A minibinder for a plasmid stabilisation protein

The target is a plasmid stabilisation system family protein from the Rhizobium/Agrobacterium group. The site considered here spans a helix, strands and nearby loops, and the binder is a helical protein of 69 residues.

Target sequence: MRVIISRSAAAYLRNEVRYLKSRSPAAAIRFTEAVAEARRNLEIFPDIGQENNDLPVAGCKTWVFGDYLMDYMRKVDVIEIVAVRHGRMRPLVPDQEPDRDFE

Starting binder: MTELEKAIKKILSIAKKYIEEGKEDTPEGLAWMQRFLYFYNKAIEIFGEPLPLSEEEKETVEEIKRLMQ

Backbone model:
Amino acid sequence: MRVIISRSAAAYLRNEVRYLKSRSPAAAIRFTEAVAEARRNLEIFPDIGQENNDLPVAGCKTWVFGDYLMDYMRKVDVIEIVAVRHGRMRPLVPDQEPDRDFE
Amino acid sequence: MTELEKAIKKILSIAKKYIEEGKEDTPEGLAWMQRFLYFYNKAIEIFGEPLPLSEEEKETVEEIKRLMQ
Repeated sequence: MRVIISRSAAAYLRNEVRYLKSRSPAAAIRFTEAVAEARRNLEIFPDIGQENNDLPVAGCKTWVFGDYLMDYMRKVDVIEIVAVRHGRMRPLVPDQEPDRDFE
Repeated sequence: MTELEKAIKKILSIAKKYIEEGKEDTPEGLAWMQRFLYFYNKAIEIFGEPLPLSEEEKETVEEIKRLMQ
């Protein structure tokens, strides 16, 4: 199953990489690798996600990868990633950048 | 108005609420803006023209585009 990232989701991913890189280059690398792994999981298991009941549009599913969620639509021969967001508990929010012990 | 157009306007109003409350940079706000842009552009592909929007709605769309660059 082919996976395509929407323009808006790609913009989010780019902004998130820039944000993480400014705080911890290692965290940016790990995020990029997690996204690539999530894409591979969707390529192999296109129905793995849960139905997204928050949208007034049928057929959107949500997949959790690491501390992030991605919304996706399954079409005939392609999956389109609609949105990416951080989960409810963001590891960076409480007090500071991701610490340097990731290195 | 098609069901897709109704859904898009509902998503826009949700994203607008996050912006008005200063929550546009939260995970939920960012997700709603991404969802809006995805379906908004899909509707342009389907209908060949932008969704008919009020001036207030158009202002919100431009703000979302700016925020999501």

On the target, the helix presents Arg7, Ser8 and Tyr12, while one loop offers the nonpolar run Leu55, Pro56 and Val57. The strands mix hydrophobic Met73, Val82 and Ala83 with charged Asp71, Glu80 and Arg85.

All structures and outcomes here are predictions, with no binding experiment behind them. Each candidate carries one mutation and is compared with the parent, the best design so far.

The starting binder cannot be placed reliably on the target, so its contacts are unknown. Lys10Glu reverses a charge in its first helix and scores below the parent. The candidate's position is also uncertain, leaving no structural explanation.

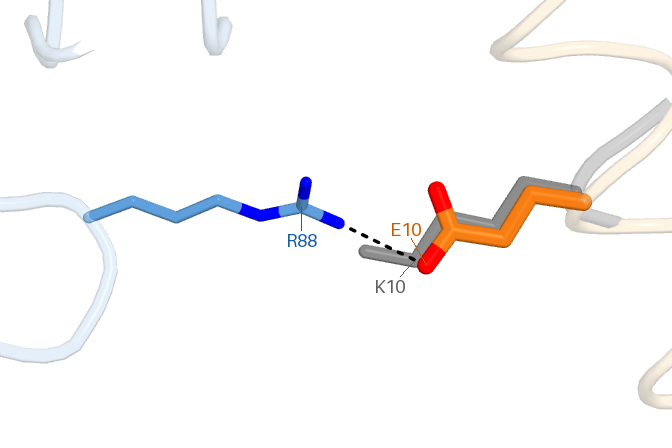
Lys10Glu near target Arg88, with the binders superimposed, the old side chain gray, the new one orange and the target's residues blue. Dashes in these pictures mark polar contacts in a single prediction; the text follows the consensus of the predictions, so the two can differ.

Gln34Leu replaces an amide in the binder's second helix with a hydrophobic branch. Predicted affinity decreases, and no dependable binding mode emerges.

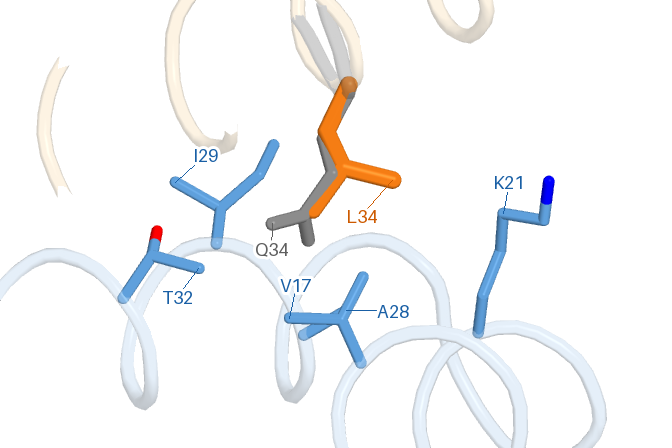
Gln34Leu, with the binders superimposed, near target Val17, Lys21, Ala28, Ile29 and Thr32.

Arg35Ala removes the long, positive side chain next door. The predicted effect is negative, again without trustworthy contacts to interpret.

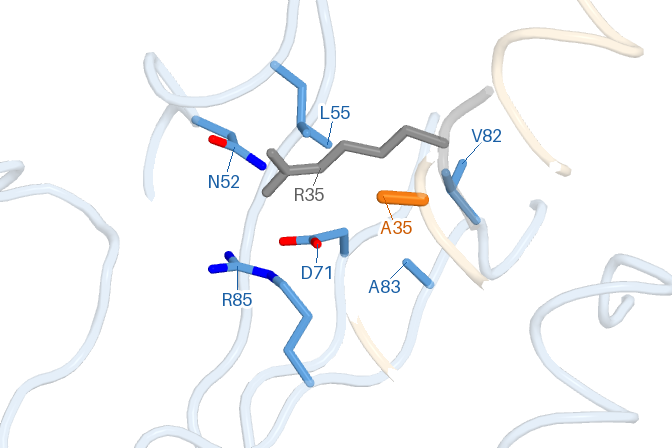
Arg35Ala with target Leu55, Asp71, Val82 and Arg85.

Asn41Glu puts an acid in place of an amide farther along the second helix. It scores far above the parent and becomes the new parent. The binder now has a defined position, in which Glu41 just reaches target Arg7. Attraction between their opposite charges may help orient the helix, although so light a contact does not fully explain so large a gain.

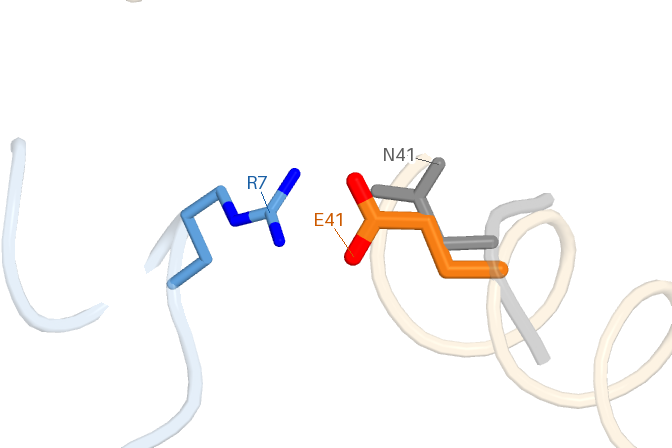
Asn41Glu with target Arg7.

Lys10Glu is tried on this parent, where the lysine rests against target Pro56. Predicted affinity decreases sharply. The glutamate still meets Pro56, but binder Lys42 now lies near target Lys75. Repulsion between those lysines may contribute, though its link to the mutation is unclear.

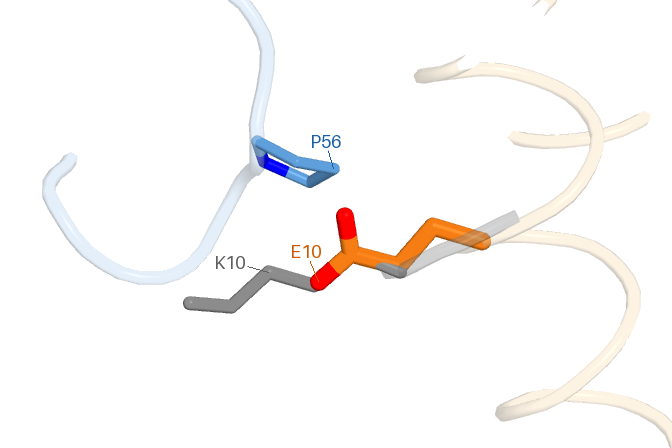
Lys10Glu with target Pro56.

Ile11Trp enlarges a first-helix residue that sits against target Leu55 and Pro56. The candidate scores far below the parent, and its placement becomes unreliable. The indole may be too bulky to fit the loop as isoleucine does.

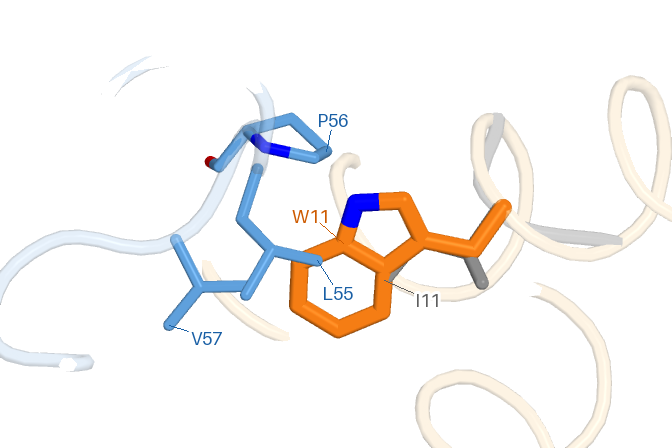
Ile11Trp, with the binders superimposed, beside target Leu55, Pro56 and Val57.

Gln34Asn shortens the side chain by one methylene. In the parent, Gln34 nestles among target Ser8, Tyr12 and Ala83, shares a backbone hydrogen bond with Ser8, and hydrogen-bonds to the main chain of target Val84. The predicted effect is strongly negative, and no clear binding mode remains. Asparagine keeps the amide, which suggests that the reach of that group matters.

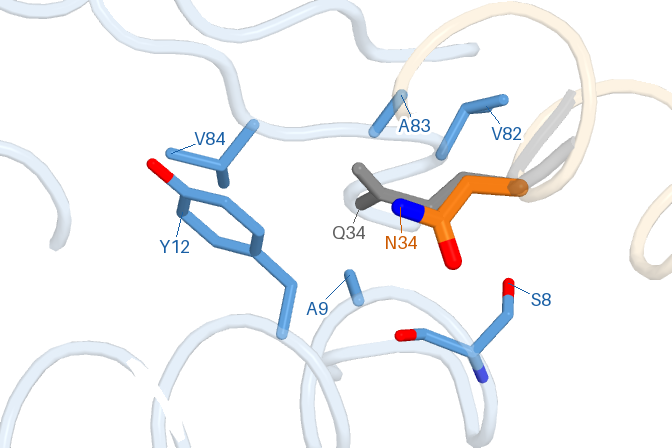
Gln34Asn, with the binders superimposed, among target Ser8, Tyr12, Ala83 and Val84.

Ser13Ala removes a hydroxyl from a first-helix position with no persistent target contact. It scores about level with the parent and is not kept. Alanine also stays clear of the target, which probably explains the indifference.

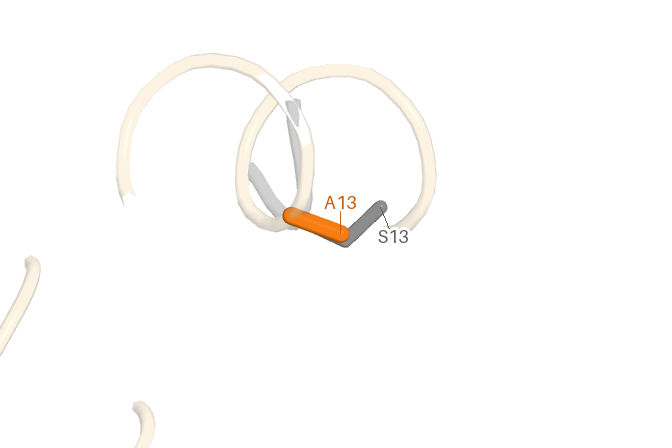
Ser13Ala, with no target residue near enough to draw.

Phe39Val exchanges a second-helix ring that leans on target Val57 for a small branched group. Predicted affinity decreases greatly, and the binder has no settled position. Valine probably cannot span the same gap, and it is also less suited to a helix.

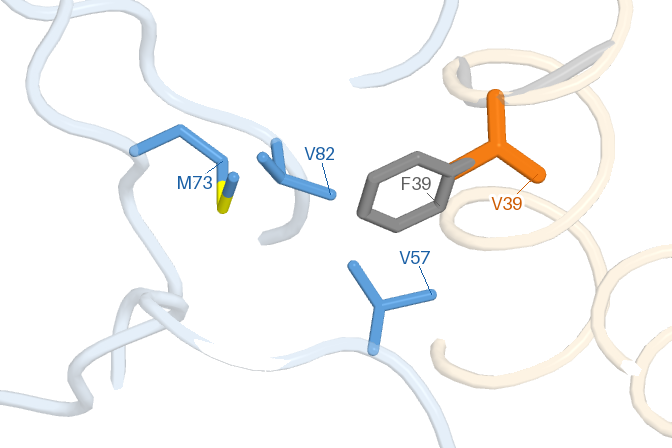
Phe39Val, with the binders superimposed, near target Val57, Met73 and Val82.

Gln34Ser puts a short hydroxyl side chain in place of the glutamine that reaches the backbone of target Val84. The predicted effect is large and negative. With the binder's placement again in doubt, no new contacts can be assigned. Serine, like asparagine, is polar but shorter than glutamine, so polarity alone seems insufficient here.

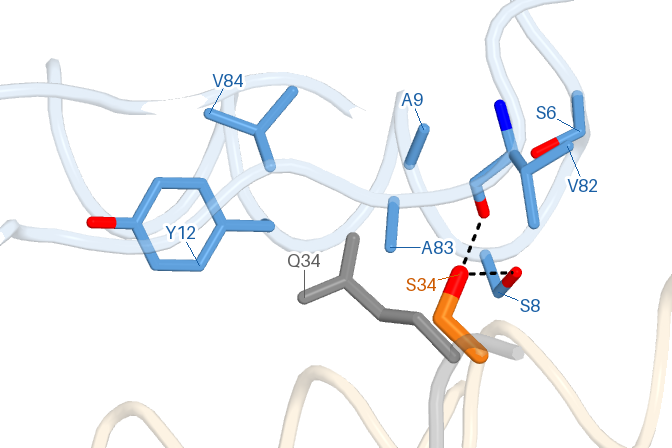
Gln34Ser among target Ser8, Tyr12, Ala83 and Val84.

Tyr38Asn alters a second-helix residue that covers target Ser6, Met73, Glu80 and Val82 and hydrogen-bonds to Glu80. This candidate scores far below the parent and cannot be placed with confidence. Asparagine can form hydrogen bonds, but it presumably lacks the length to reach the acid and the surface to cover the hydrophobic residues.

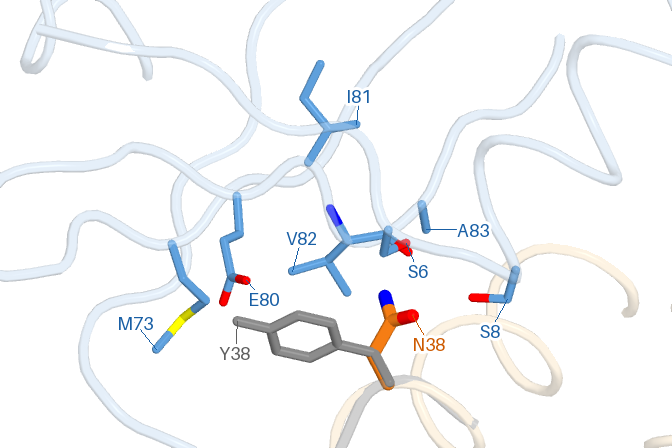
Tyr38Asn, with the binders superimposed, near target Ser6, Met73, Glu80 and Val82.

Arg35Tyr replaces a charge with a neutral aromatic group. The arginine lies against target Leu55 and Val82 and forms a salt bridge with target Asp71, while sitting close to the target's own Arg85. Predicted affinity increases, and the mutation joins Asn41Glu in the parent.

Binder Tyr35 keeps the contacts with target Leu55 and Val82, adds packing against Asp71 and Ala83, and hydrogen-bonds to both Asp71 and Arg85. Elsewhere, binder Ile11 loses touch with Leu55. A hydroxyl can both donate and accept hydrogen bonds, so tyrosine likely suits this neighbouring acid and base better than arginine, which attracts one and repels the other. Alanine also removes the charge yet scores below the starting binder, so the ring and hydroxyl may matter in themselves.

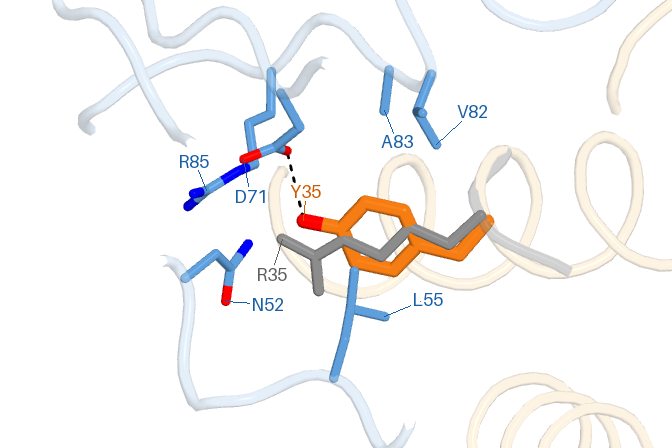
Arg35Tyr with target Leu55, Asp71, Val82, Ala83 and Arg85.

Gln34Tyr brings the same ring to the neighbouring position, where glutamine bridges Ser8 and Tyr12 on the target's helix and Ala83 and Val84 on its strand. Predicted affinity decreases steeply. Tyrosine retains the backbone hydrogen bond with target Ser8 and lies against Ser8, Ala11 and Tyr12, but both links to the strand are gone. Binder Leu30, Leu37 and Tyr38 also lose their contacts with target Tyr12, Ser8 and Met73, respectively, while binder Phe39 gains Met73 and Val82. The ring appears to disturb the seating of the helix without replacing the amide's hydrogen bond.

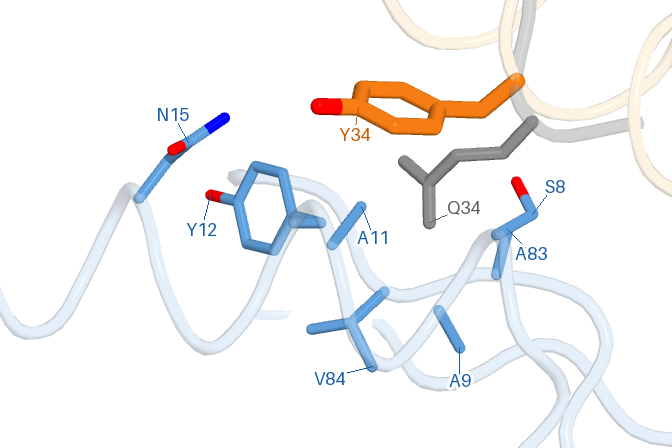
Gln34Tyr with target Ser8, Ala11, Tyr12, Ala83 and Val84.

Ile11Gln introduces a polar side chain where isoleucine meets target Pro56. The candidate scores far below the parent. Glutamine only grazes the proline, and binder Lys10 loses its contact there, although binder Phe39 picks up target Met73. An amide is probably a poor partner for the nonpolar proline ring.

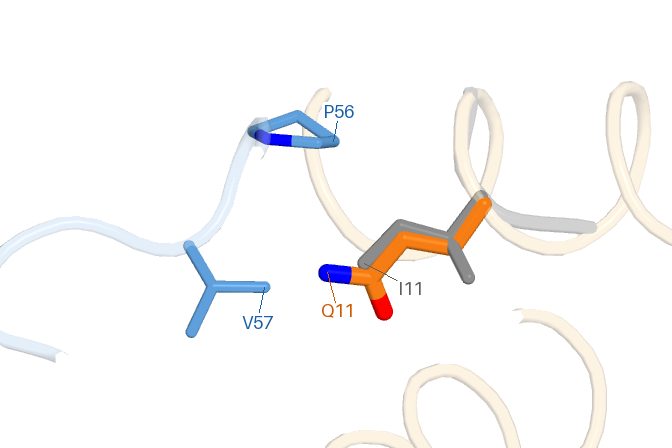
Ile11Gln, with the binders superimposed, beside target Pro56 and Val57.

Ile11Trp is tried again, now on the parent carrying Tyr35, whose isoleucine touches only target Pro56. The predicted effect is strongly negative. This time the complex is defined, with the indole against target Leu55 and Pro56. Binder Phe39 gains contact with Leu55, and binder Met68 with target Ala11. However, binder Lys10 leaves Pro56, binder Trp32 leaves Leu55, and binder Lys42 approaches target Lys75. The large ring seems to win its contacts at the expense of its neighbours.

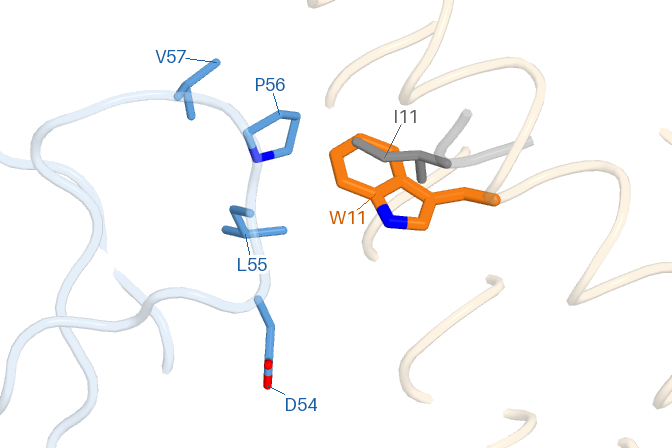
Ile11Trp with target Asp54, Leu55, Pro56 and Val57.

Ile11Tyr offers a smaller aromatic group at the same contact with target Pro56. Predicted affinity decreases greatly. Tyrosine still meets the proline, but the binder shifts and its Phe39 reaches target Met73. As with tryptophan, binder Lys10 and Trp32 lose their loop contacts and Lys42 nears target Lys75. Together, the substitutions at this position suggest a need for a side chain that is both compact and nonpolar.

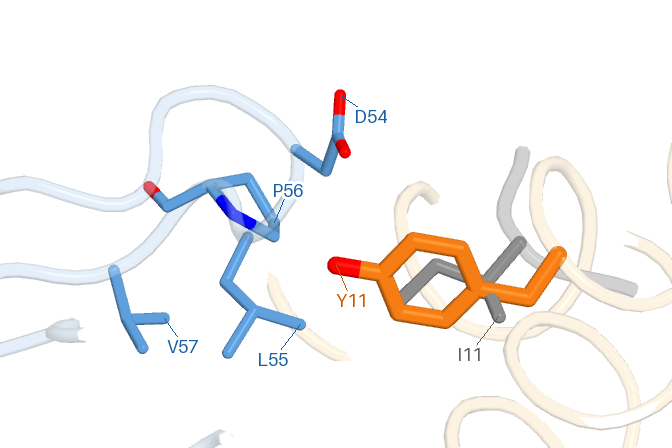
Ile11Tyr with target Asp54, Leu55, Pro56 and Val57.

Ala7Gly removes a first-helix methyl group that rests on target Pro56. The predicted effect is about neutral, and the parent keeps alanine. Glycine only brushes target Pro56 and Val57, while binder Leu4, Trp32 and Phe39 gain contacts with target Val57, Pro56 and Met73, respectively. These adjustments may offset the missing methyl.

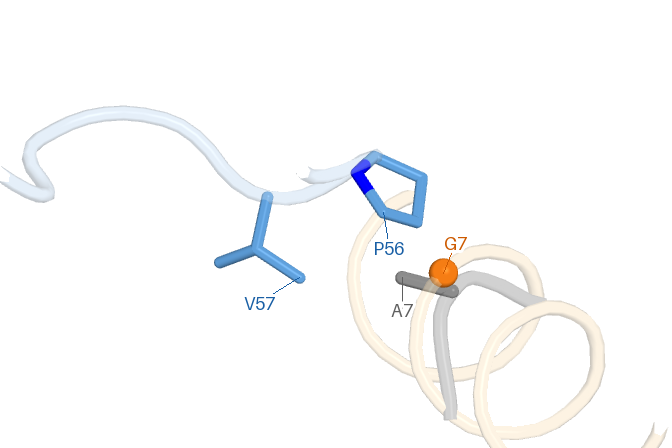
Ala7Gly with target Pro56 and Val57.

Met68Phe changes a third-helix residue that lightly touches target Ser8, Ala11 and Tyr12. Predicted affinity is essentially unchanged, and the mutation is not kept. Phenylalanine skims the same residues, so this position is probably too peripheral for the exchange to matter.

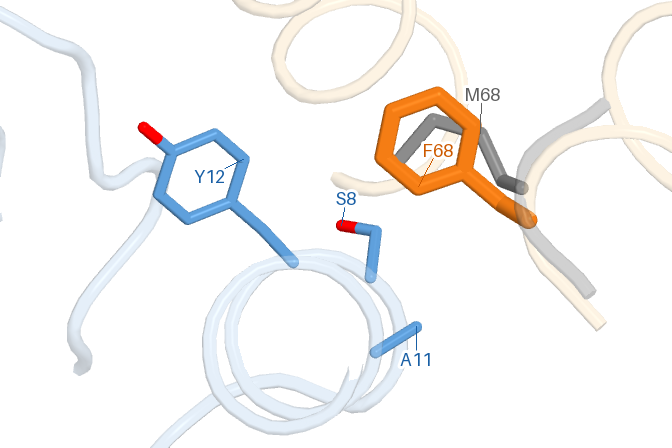
Met68Phe, with the binders superimposed, near target Ser8, Ala11 and Tyr12.

Ala7Met lengthens the small side chain against target Pro56. It scores below the parent. Methionine reaches target Val57 as well as Pro56, but binder Tyr38 loses its contact with target Met73. Extra bulk at the loop may compromise the fit against the strands.

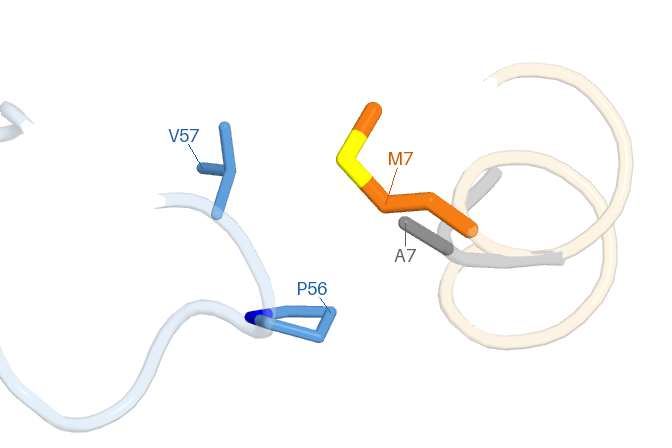
Ala7Met with target Pro56 and Val57.

The best design carries Asn41Glu and Arg35Tyr. It scores far above the starting binder, and its interface is predicted with confidence.

Final binder: MTELEKAIKKILSIAKKYIEEGKEDTPEGLAWMQYFLYFYEKAIEIFGEPLPLSEEEKETVEEIKRLMQ

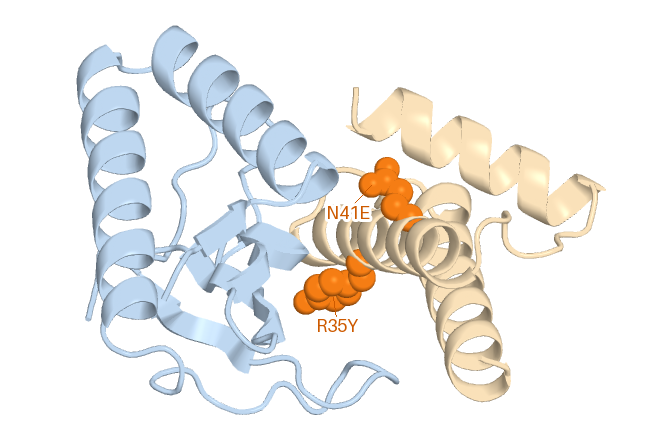
The final complex, with the target pale blue, the binder pale orange and the mutated side chains Tyr35 and Glu41 as orange spheres.

For this target, the predictions favor a binder whose second helix carries most of the interface. Position 34 is best served by glutamine, which lies against the target's helix while reaching the backbone of Val84. Tyrosines at 35 and 38 cover the hydrophobic surface around target Val82 and hydrogen-bond to its charged border, the first to Asp71 and Arg85 and the second to Glu80. Position 39 favors phenylalanine over valine against target Val57. Complementary charges complete this face, with binder Glu41 and Lys42 forming salt bridges to target Arg7 and Glu80 in the final model.

At the target's loop around Pro56, the predictions favor a small residue at binder position 7, lysine at 10 and isoleucine at 11, while the mutations tried at 13 and 68 make little difference. They argue against added bulk at 7, an acid at 10, aromatic or polar groups at 11, shorter side chains or a ring at 34, and trimming the rings at 38 and 39.